The target is a HEAT repeat domain-containing protein from Streptomyces.

Target sequence: MDGYQALTALLESAWKELDGCDAGRRDLCLDAIGDVLETGRLTPDDAVRAVERLVTIALSDEGHPVRESALHATCTAATHYELPYGVVEPLAVAADDFEPLLLDYVLGILGATHDLAALPVVERFLRHPHPEVRRVAAEEVKELRWSRESARGEAAR

Starting antibody Fv (chains numbered sequentially; H: marks heavy, L: light, and target residues have no prefix): VH: QVQLVQSGAEVKKPGASVKVSCKASGYTSTNLGISWVRQAPGQGLEWMGWIWSDDGYTSYNQKLQGRVTMTTDTSTSTAYMELRSLRSDDTAVYYCARLQYIGTELKMYWGQGTLVTVSS VL: DIVMTQSPDSLAVSLGERATINCKSSQSLTEDDFDLSYLTWYQQKPGQPPKLLIYWNDIRASGVPDRFSGSGSGTDFTLTISSLQAEDVAVYYCQSDYDDGYTFGQGTKLEIK

Co-folded model of the target and the binder:
């Protein structure tokens, strides 16, 4: 069995199971998709397609456990793949609609892109009334600013 | 429009407890913090505490910690502040406030206030 | 615990003149990395709940007239009313919202001279 074919079969099996799952088990199916993404072994195109579907689920009317699992899997993908900002941009557009727990994931995903397009979005949340949201926003702003400074050829820190 | 309606005035004896309610009508986004502030007659504002309905995050004024509990009931869009072991210097108007941060704008909604009188 | 101290306790200013209210915190409210100050100003008129005026030191809340402005950094902050109007007679409060310290200053009563 080809190692990549086995990996894509696991991914397709998880998607198929998700389509058939009751609401109470859908978050477990998404966690399995996150496990496949965590391998870092998908092609960029396959990773992007998976993330696009995860982002759609995170923005849906699913319950909080399902949306959280989708965001967690997206965050995992953002740390193991070079995702185009446009793939996660719908999360940035909808950022005001997330409650603090889910918003923390969104901010982490945007920061993990290392794309400067995320910077003005994440910076808005430095003013959020919730202290934990402010802390996460601060971490991600520092990360994005560090990426900018490194790209300009300044000494890495 | 969000409106906050608090429970009515109360008269209590020292040592009793009071639970003030704050109900939102025209409920909006879940990105709300709920703050409680009191004001004794002729005095300034005193922050009592803060609660987020989403994750139950709380922070209380240390001077009141041990006597105050803040809770929410999302099914009724109602926040509660309970102050125990009342003393005469707890006589005050008690306000609830809700914060909403959308985009770049902070909005703040205040309840009408609840007079709690503690007298022997 | 953050202690907030306002000065003066009361102030009388003629209509159209400049009013200045100061607020000092016991520790810095400014996050230098972001040039942000976690300080809020409120206005309260008799028999009414407080009204949000300025948050994060220098951002006017919606519907607040341009004559109100906030300035300062670190431990020293100022509320300025550039041209006092009759409807500005109120008590003004500063409040920290930094590091779980959400304390109010004692208030400054503003009156027409």
């Amino acid at each position: 069995m080809d190692g990549y074919q086995a990996l894509t079969a696991l991914l397709e099996s998880a998607w198929k199971e998700l389509d058939g799952c009751d609401a109470g088990r859908r978050d477990l199916c998404l966690d399995a998709i996150g496990d496949v993404l965590e391998t870092g072994r998908l092609t960029p195109d396959d990773a992007v397609r998976a993330v696009e579907r995860l982002v759609t689920i995170a923005l849906s009317d699913e319950g909080h456990p399902v949306r959280e699992s989708a965001l967690h899997a997206t965050c995992t993908a953002a740390t193991h793949y070079e995702l185009p900002y446009g793939v996660v941009e719908p999360l940035a557009v909808a950022a005001d609609d997330f409650e603090p727990l889910l918003l923390d994931y969104v901010l982490g995903i945007l920061g993990a892109t290392h794309d400067l397009a995320a910077l003005p979005v994440v910076e808005r949340f430095l003013r959020h009334p919730h202290p934990e949201v402010r802390r996460v926003a601060a971490e991600e702003v520092k990360e994005l600013r560090w990426s900018r400074e490194s790209a300009r050829g300044e000494a890495a820190r | 429009q969000v409106q906050l309606v608090q429970s009515g005035a109360e008269v209590k004896k020292p040592g009793a407890s009071v639970k003030v309610s704050c109900k939102a009508s025209g409920y909006t986004s879940t990105n709300l913090g709920i703050s409680w502030v009191r004001q004794a007659p002729g005095q300034g504002l005193e922050w009592m505490g803060w609660i987020w309905s989403d994750d139950g995050y709380t922070s209380y004024n240390q001077k009141l910690q041990g006597r105050v509990t803040m809770t929410t009931d999302t099914s009724t869009s109602t926040a509660y502040m309970e102050l125990r072991s009342l003393r005469s210097d707890d006589t005050a108007v008690y306000y609830c406030a809700r914060l909403q941060y959308i985009g770049t704008e902070l909005k703040m909604y205040w309840g009408q206030g609840t007079l709690v009188t503690v007298s022997s | 615990d953050i202690v907030m101290t306002q000065s003066p306790d009361s102030l009388a200013v003629s209509l159209g003149e400049r009013a200045t209210i100061n607020c000092k915190s016991s520790q810095s409210l400014t996050e230098d990395d972001f040039d942000l100050s976690y300080l809020t100003w409120y206005q309260q008129k008799p028999g009414q709940p407080p009204k949000l005026l300025i948050y994060w030191n220098d951002i006017r809340a919606s519907g607040v007239p341009d004559r109100f402005s906030g300035s300062g950094s670190g431990t020293d902050f100022t509320l300025t009313i550039s041209s006092l109007q009759a409807e500005d007679v109120a008590v003004y409060y500063c409040q920290s919202d930094y590091d779980d310290g959400y304390t109010f200053g004692q208030g400054t009563k503003l009156e027409i001279k």

Every structure and binding outcome here comes from prediction, not measurement.

## Trial 1

Problem: L:Phe34 rests against the target's Leu126, Ala138, Val141, Lys142 and Arg145, and L:Ile59 against Arg127. What does L:F34Y + L:I59F do?

Solution: The calculation strongly disfavors it, so the starting design remains the baseline. The antibody cannot be placed reliably, leaving no contacts to explain why.

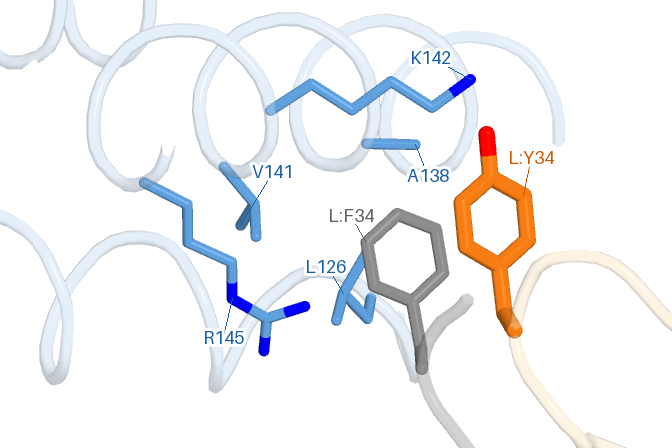
L:F34Y near Leu126, Ala138 and Val141, with the old side chain gray, the new orange and target residues blue. The close-ups each come from a single predicted structure, whose polar contacts are dashed; the description keeps to bonds found in a majority of the models.

## Trial 2

Problem: H:Leu106 touches Pro129. L:Asp33 forms a salt bridge with Lys142, and its backbone hydrogen-bonds to Arg145. How does H:L106Y + L:D33E fare?

Solution: It is expected to help greatly and becomes the baseline. H:Tyr106 keeps Pro129 and adds a hydrogen bond to the Arg127 backbone, while L:Glu33 loses Arg145 but both packs and pairs with Lys142. Longer reach may benefit both positions, though neither substitution can be credited alone.

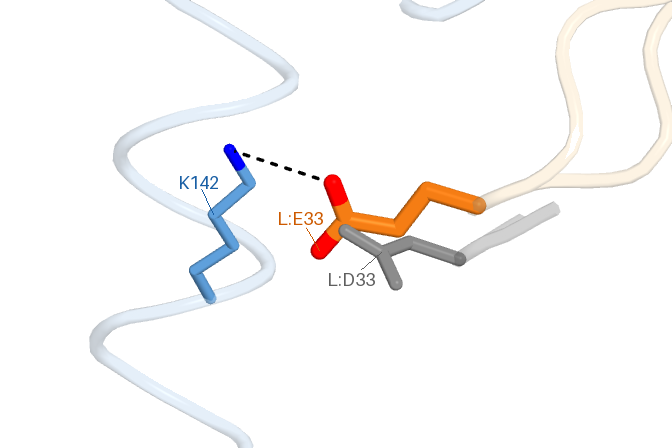
L:D33E beside Lys142.

## Trial 3

Problem: H:Trp50 touches Pro131, and the H:Gly103 backbone hydrogen-bonds to Asp96 and Arg124. What follows from H:W50G + H:G103P?

Solution: The pair is strongly disfavored. H:Gly50 makes no lasting contact, H:Pro103 merely leans on Asp96, and neighboring H:Tyr101 and H:Thr104 release Arg124. Proline lacks a backbone NH and may distort CDR-H3, although losing tryptophan could also matter.

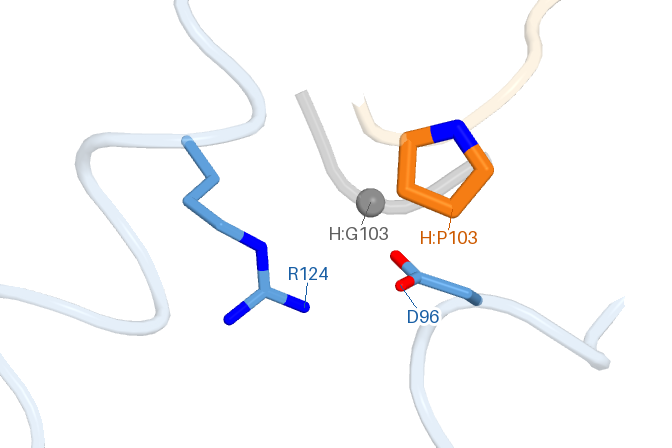
H:G103P with Asp96 and Arg124.

## Trial 4

Problem: H:Tyr57 covers His130 and Pro131. H:Tyr101 lies along Arg127, His128 and Pro129 and hydrogen-bonds to the Arg124 backbone. How does H:Y57S + H:Y101S compare?

Solution: It is expected to hurt badly. The antibody shifts, H:Ser57 disengages and H:Ser101 only grazes Asp96. Serine keeps a hydroxyl but probably cannot replace the rings' reach and surface.

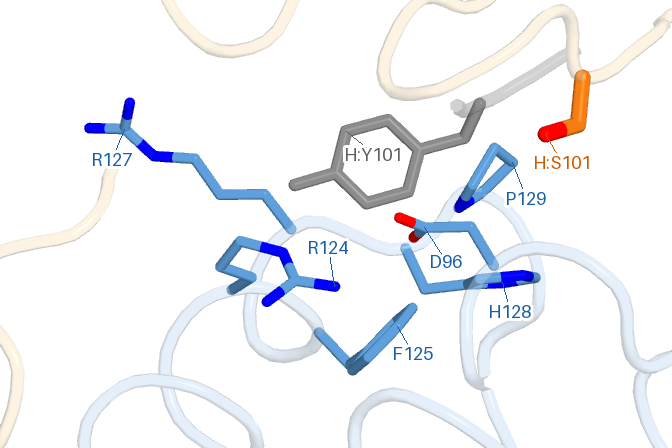
H:Y101S with Asp96, Arg124, Arg127, His128 and Pro129.

## Trial 5

Problem: With H:Tyr57 on His130 and Pro131, and H:Gly103 bonded to Asp96 and Arg124, what does H:Y57R + H:G103L change?

Solution: The calculation disfavors it heavily. H:Arg57 hydrogen-bonds to His130 but gives up the packing, and H:Leu103 just brushes Asp96. Like proline, leucine loses glycine's backbone bonds, suggesting that this turn accommodates side chains poorly.

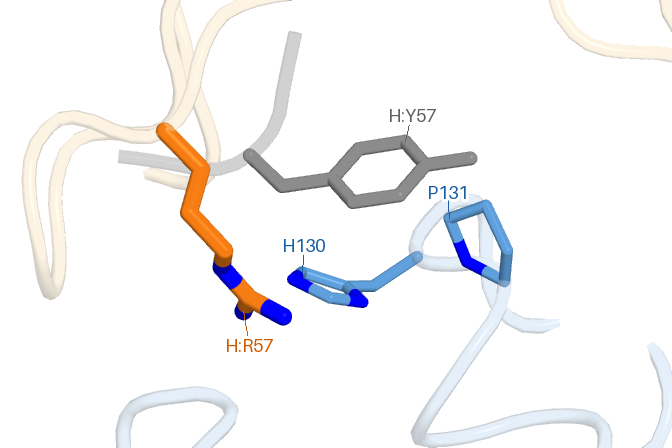
H:Y57R beside His130 and Pro131.

## Trial 6

Problem: In CDR-H2, H:Asp54 touches Pro100 and hydrogen-bonds to the Leu101 backbone, while H:Asp55 bonds to His130. What about H:D54G + H:D55E?

Solution: The calculation is essentially indifferent, and the baseline stays. H:Gly54 loses its contacts, and H:Glu55 trades His130 for packing against Leu101. These hydrogen bonds may contribute little.

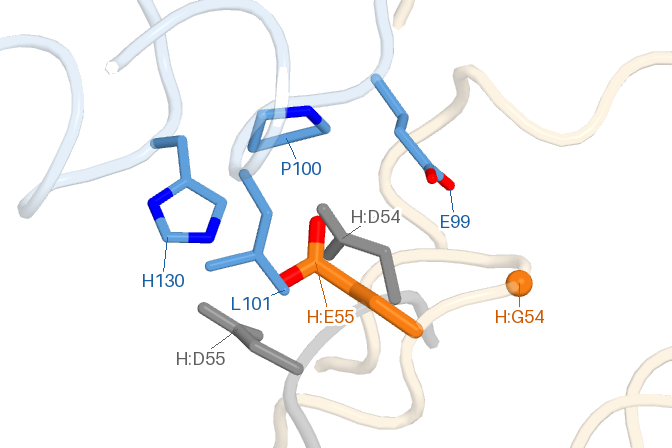
H:D54G + H:D55E with Glu99, Pro100, Leu101 and His130.

## Trial 7

Problem: L:Glu33 pairs with Lys142, and L:Phe34 spans Leu126, Ala138, Val141, Lys142 and Arg145. Does L:E33D + L:F34Y help or hurt?

Solution: It is expected to hurt. L:Asp33 regains its backbone bond to Arg145 but lacks the salt bridge, and L:Tyr34 keeps only Leu126, Ala138 and Val141. Losing Lys142 at both positions may be the cost.

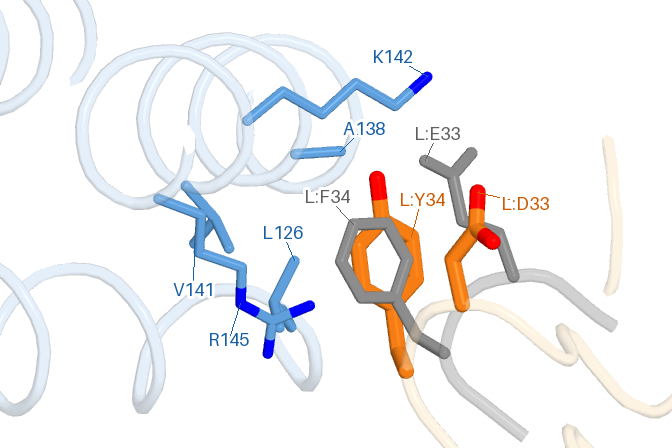
L:E33D + L:F34Y near Leu126, Lys142 and Arg145.

## Trial 8

Problem: H:Tyr106 engages Arg127 and Pro129, while L:Phe34 covers the patch around Leu126. What is the effect of H:Y106A + L:F34D?

Solution: It is strongly disfavored, and no dependable arrangement emerges. Removing both rings and bringing a charge to nonpolar surface are plausible causes, but no contacts confirm them.

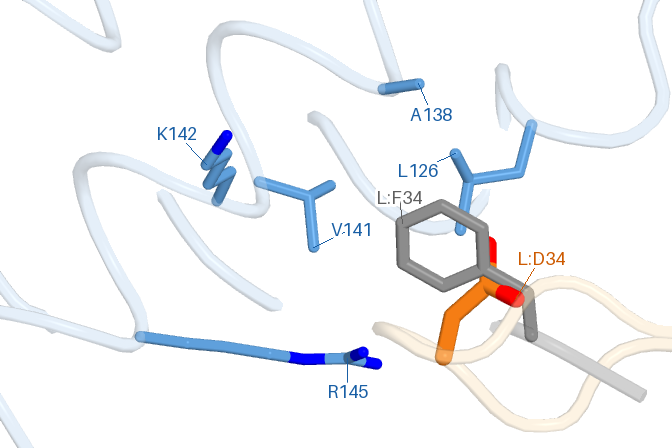
L:F34D with Leu126, Ala138 and Val141.

## Trial 9

Problem: L:Phe34 sits on the Leu126 patch, bordered by Lys142 and Arg145, and L:Ile59 now only skims Arg127. How does L:F34K + L:I59S fare?

Solution: This pair is expected to hurt greatly. L:Lys34 has no stable contact, L:Glu33 switches from Lys142 to Arg145, and L:Ser59 still skims Arg127. Lysine probably suits neither the nonpolar patch nor its positive rim.

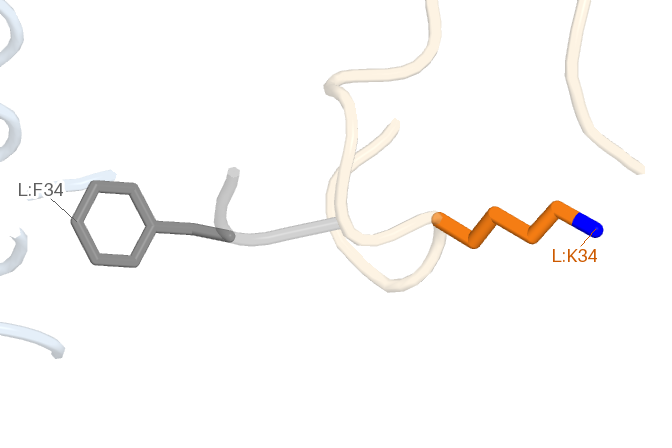
L:F34K, with the old binder overlaid on the new pose and no target residue near enough to draw.

## Trial 10

Problem: H:Tyr57 meets His130 and Pro131, and L:Phe34 meets the Leu126 patch. Where does H:Y57T + L:F34L lead?

Solution: The calculation disfavors it. H:Thr57 loses contact, and L:Leu34 reaches Leu126, Ala138 and Lys142 but misses Val141 and Arg145. Both smaller side chains seem to cover too little.

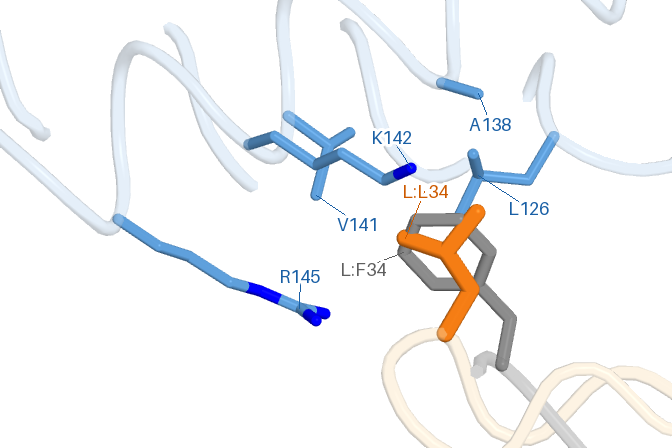
L:F34L with Leu126, Ala138, Val141, Lys142 and Arg145.

## Trial 11

Problem: H:Trp52 contacts Pro100, His128, Pro129 and His130, while L:Phe34 occupies the Leu126 patch. What does H:W52G + L:F34E do?

Solution: It is heavily disfavored, and the antibody's placement is too uncertain to read contacts. Any attraction between glutamate and the positive rim presumably cannot repay the lost aromatic packing.

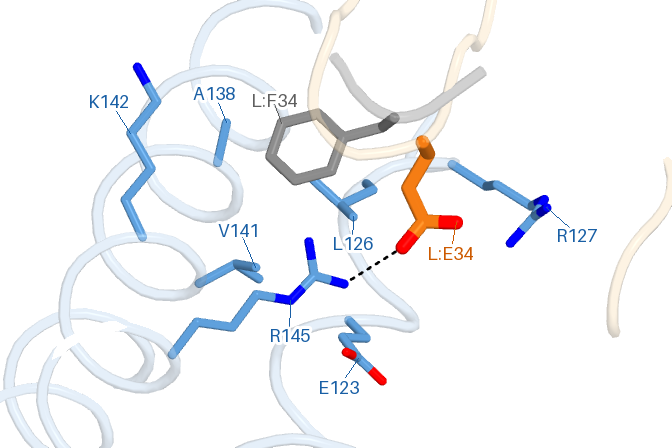
L:F34E near Leu126, Val141, Lys142 and Arg145.

## Trial 12

Problem: H:Asp54 contacts Pro100 and the Leu101 backbone, and L:Phe34 the Leu126 patch. How does H:D54E + L:F34Y compare?

Solution: The substitutions are expected to hurt. H:Glu54 approaches the like-charged Glu99, while L:Tyr34 hydrogen-bonds to the Ala138 backbone but again leaves Lys142. Repulsion, altered packing or both could be responsible.

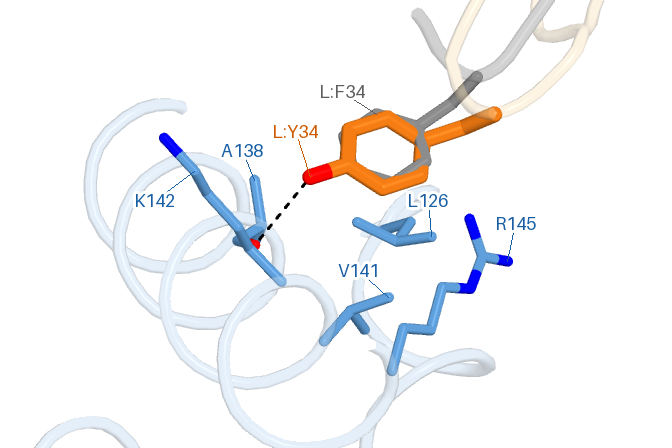
L:F34Y with Leu126, Ala138 and Lys142.

## Trial 13

Problem: H:Leu32 in CDR-H1 has no persistent target contact, and H:Thr104 in CDR-H3 rests on Arg124. What comes of H:L32D + H:T104D?

Solution: Favored by the calculation, it becomes the baseline. H:Asp104 keeps the packing and adds a salt bridge to Arg124, while H:Asp32 stays unengaged. Charge pairing is the likelier explanation, though an indirect effect of H:Asp32 is possible, since neighboring H:Asn31 regains a bond to the Phe98 backbone.

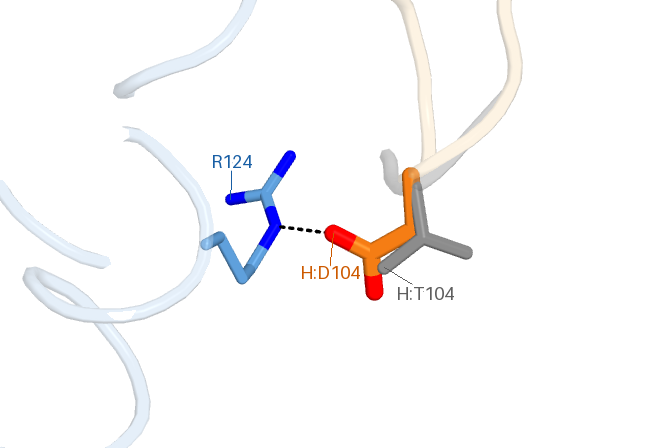
H:T104D beside Arg124.

## Trial 14

Problem: H:Asp55 touches Leu101 and hydrogen-bonds to His130, while L:Tyr38 grazes Arg134. What does H:D55E + L:Y38F change?

Solution: The predicted effect is about neutral, so the baseline stands. H:Glu55 keeps both contacts and L:Phe38 settles against Arg134, suggesting that both positions tolerate conservative changes.

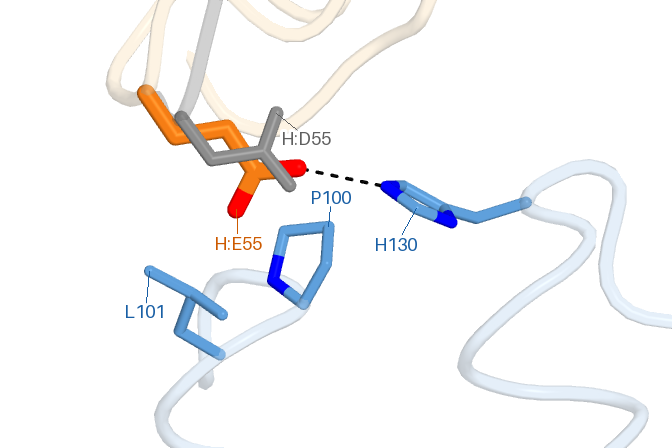
H:D55E with Pro100, Leu101 and His130.

## What the predictions favor

The best design carries H:L32D + H:T104D + H:L106Y + L:D33E. It is strongly favored over the start, with moderate confidence in its predicted interface.

Final sequence: VH: QVQLVQSGAEVKKPGASVKVSCKASGYTSTNDGISWVRQAPGQGLEWMGWIWSDDGYTSYNQKLQGRVTMTTDTSTSTAYMELRSLRSDDTAVYYCARLQYIGDEYKMYWGQGTLVTVSS VL: DIVMTQSPDSLAVSLGERATINCKSSQSLTEDEFDLSYLTWYQQKPGQPPKLLIYWNDIRASGVPDRFSGSGSGTDFTLTISSLQAEDVAVYYCQSDYDDGYTFGQGTKLEIK

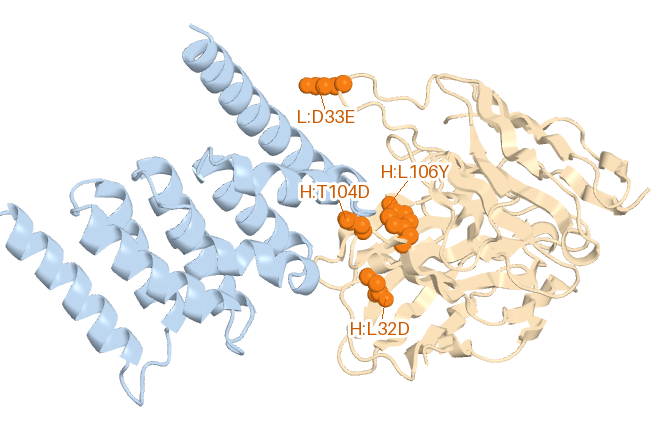
The final complex, with the target pale blue, the binder pale orange and substituted side chains as orange spheres.

The predictions favor aromatic side chains at H:50, H:52, H:57, H:101 and H:106, covering the target from Arg127 to Pro131, and phenylalanine at L:34 on Leu126, Ala138 and Val141. They also favor acids facing positive residues, with L:Glu33 at Lys142 and H:Asp104 at Arg124, and glycine at H:103 for its backbone bond to Asp96. H:55 and L:38 appear more forgiving.

They argue against shrinking those rings, replacing H:Gly103 or extending an acid toward Glu99. Every design that replaces L:Phe34 is disfavored, even with tyrosine. Because all substitutions come in pairs, each single-position preference remains an inference.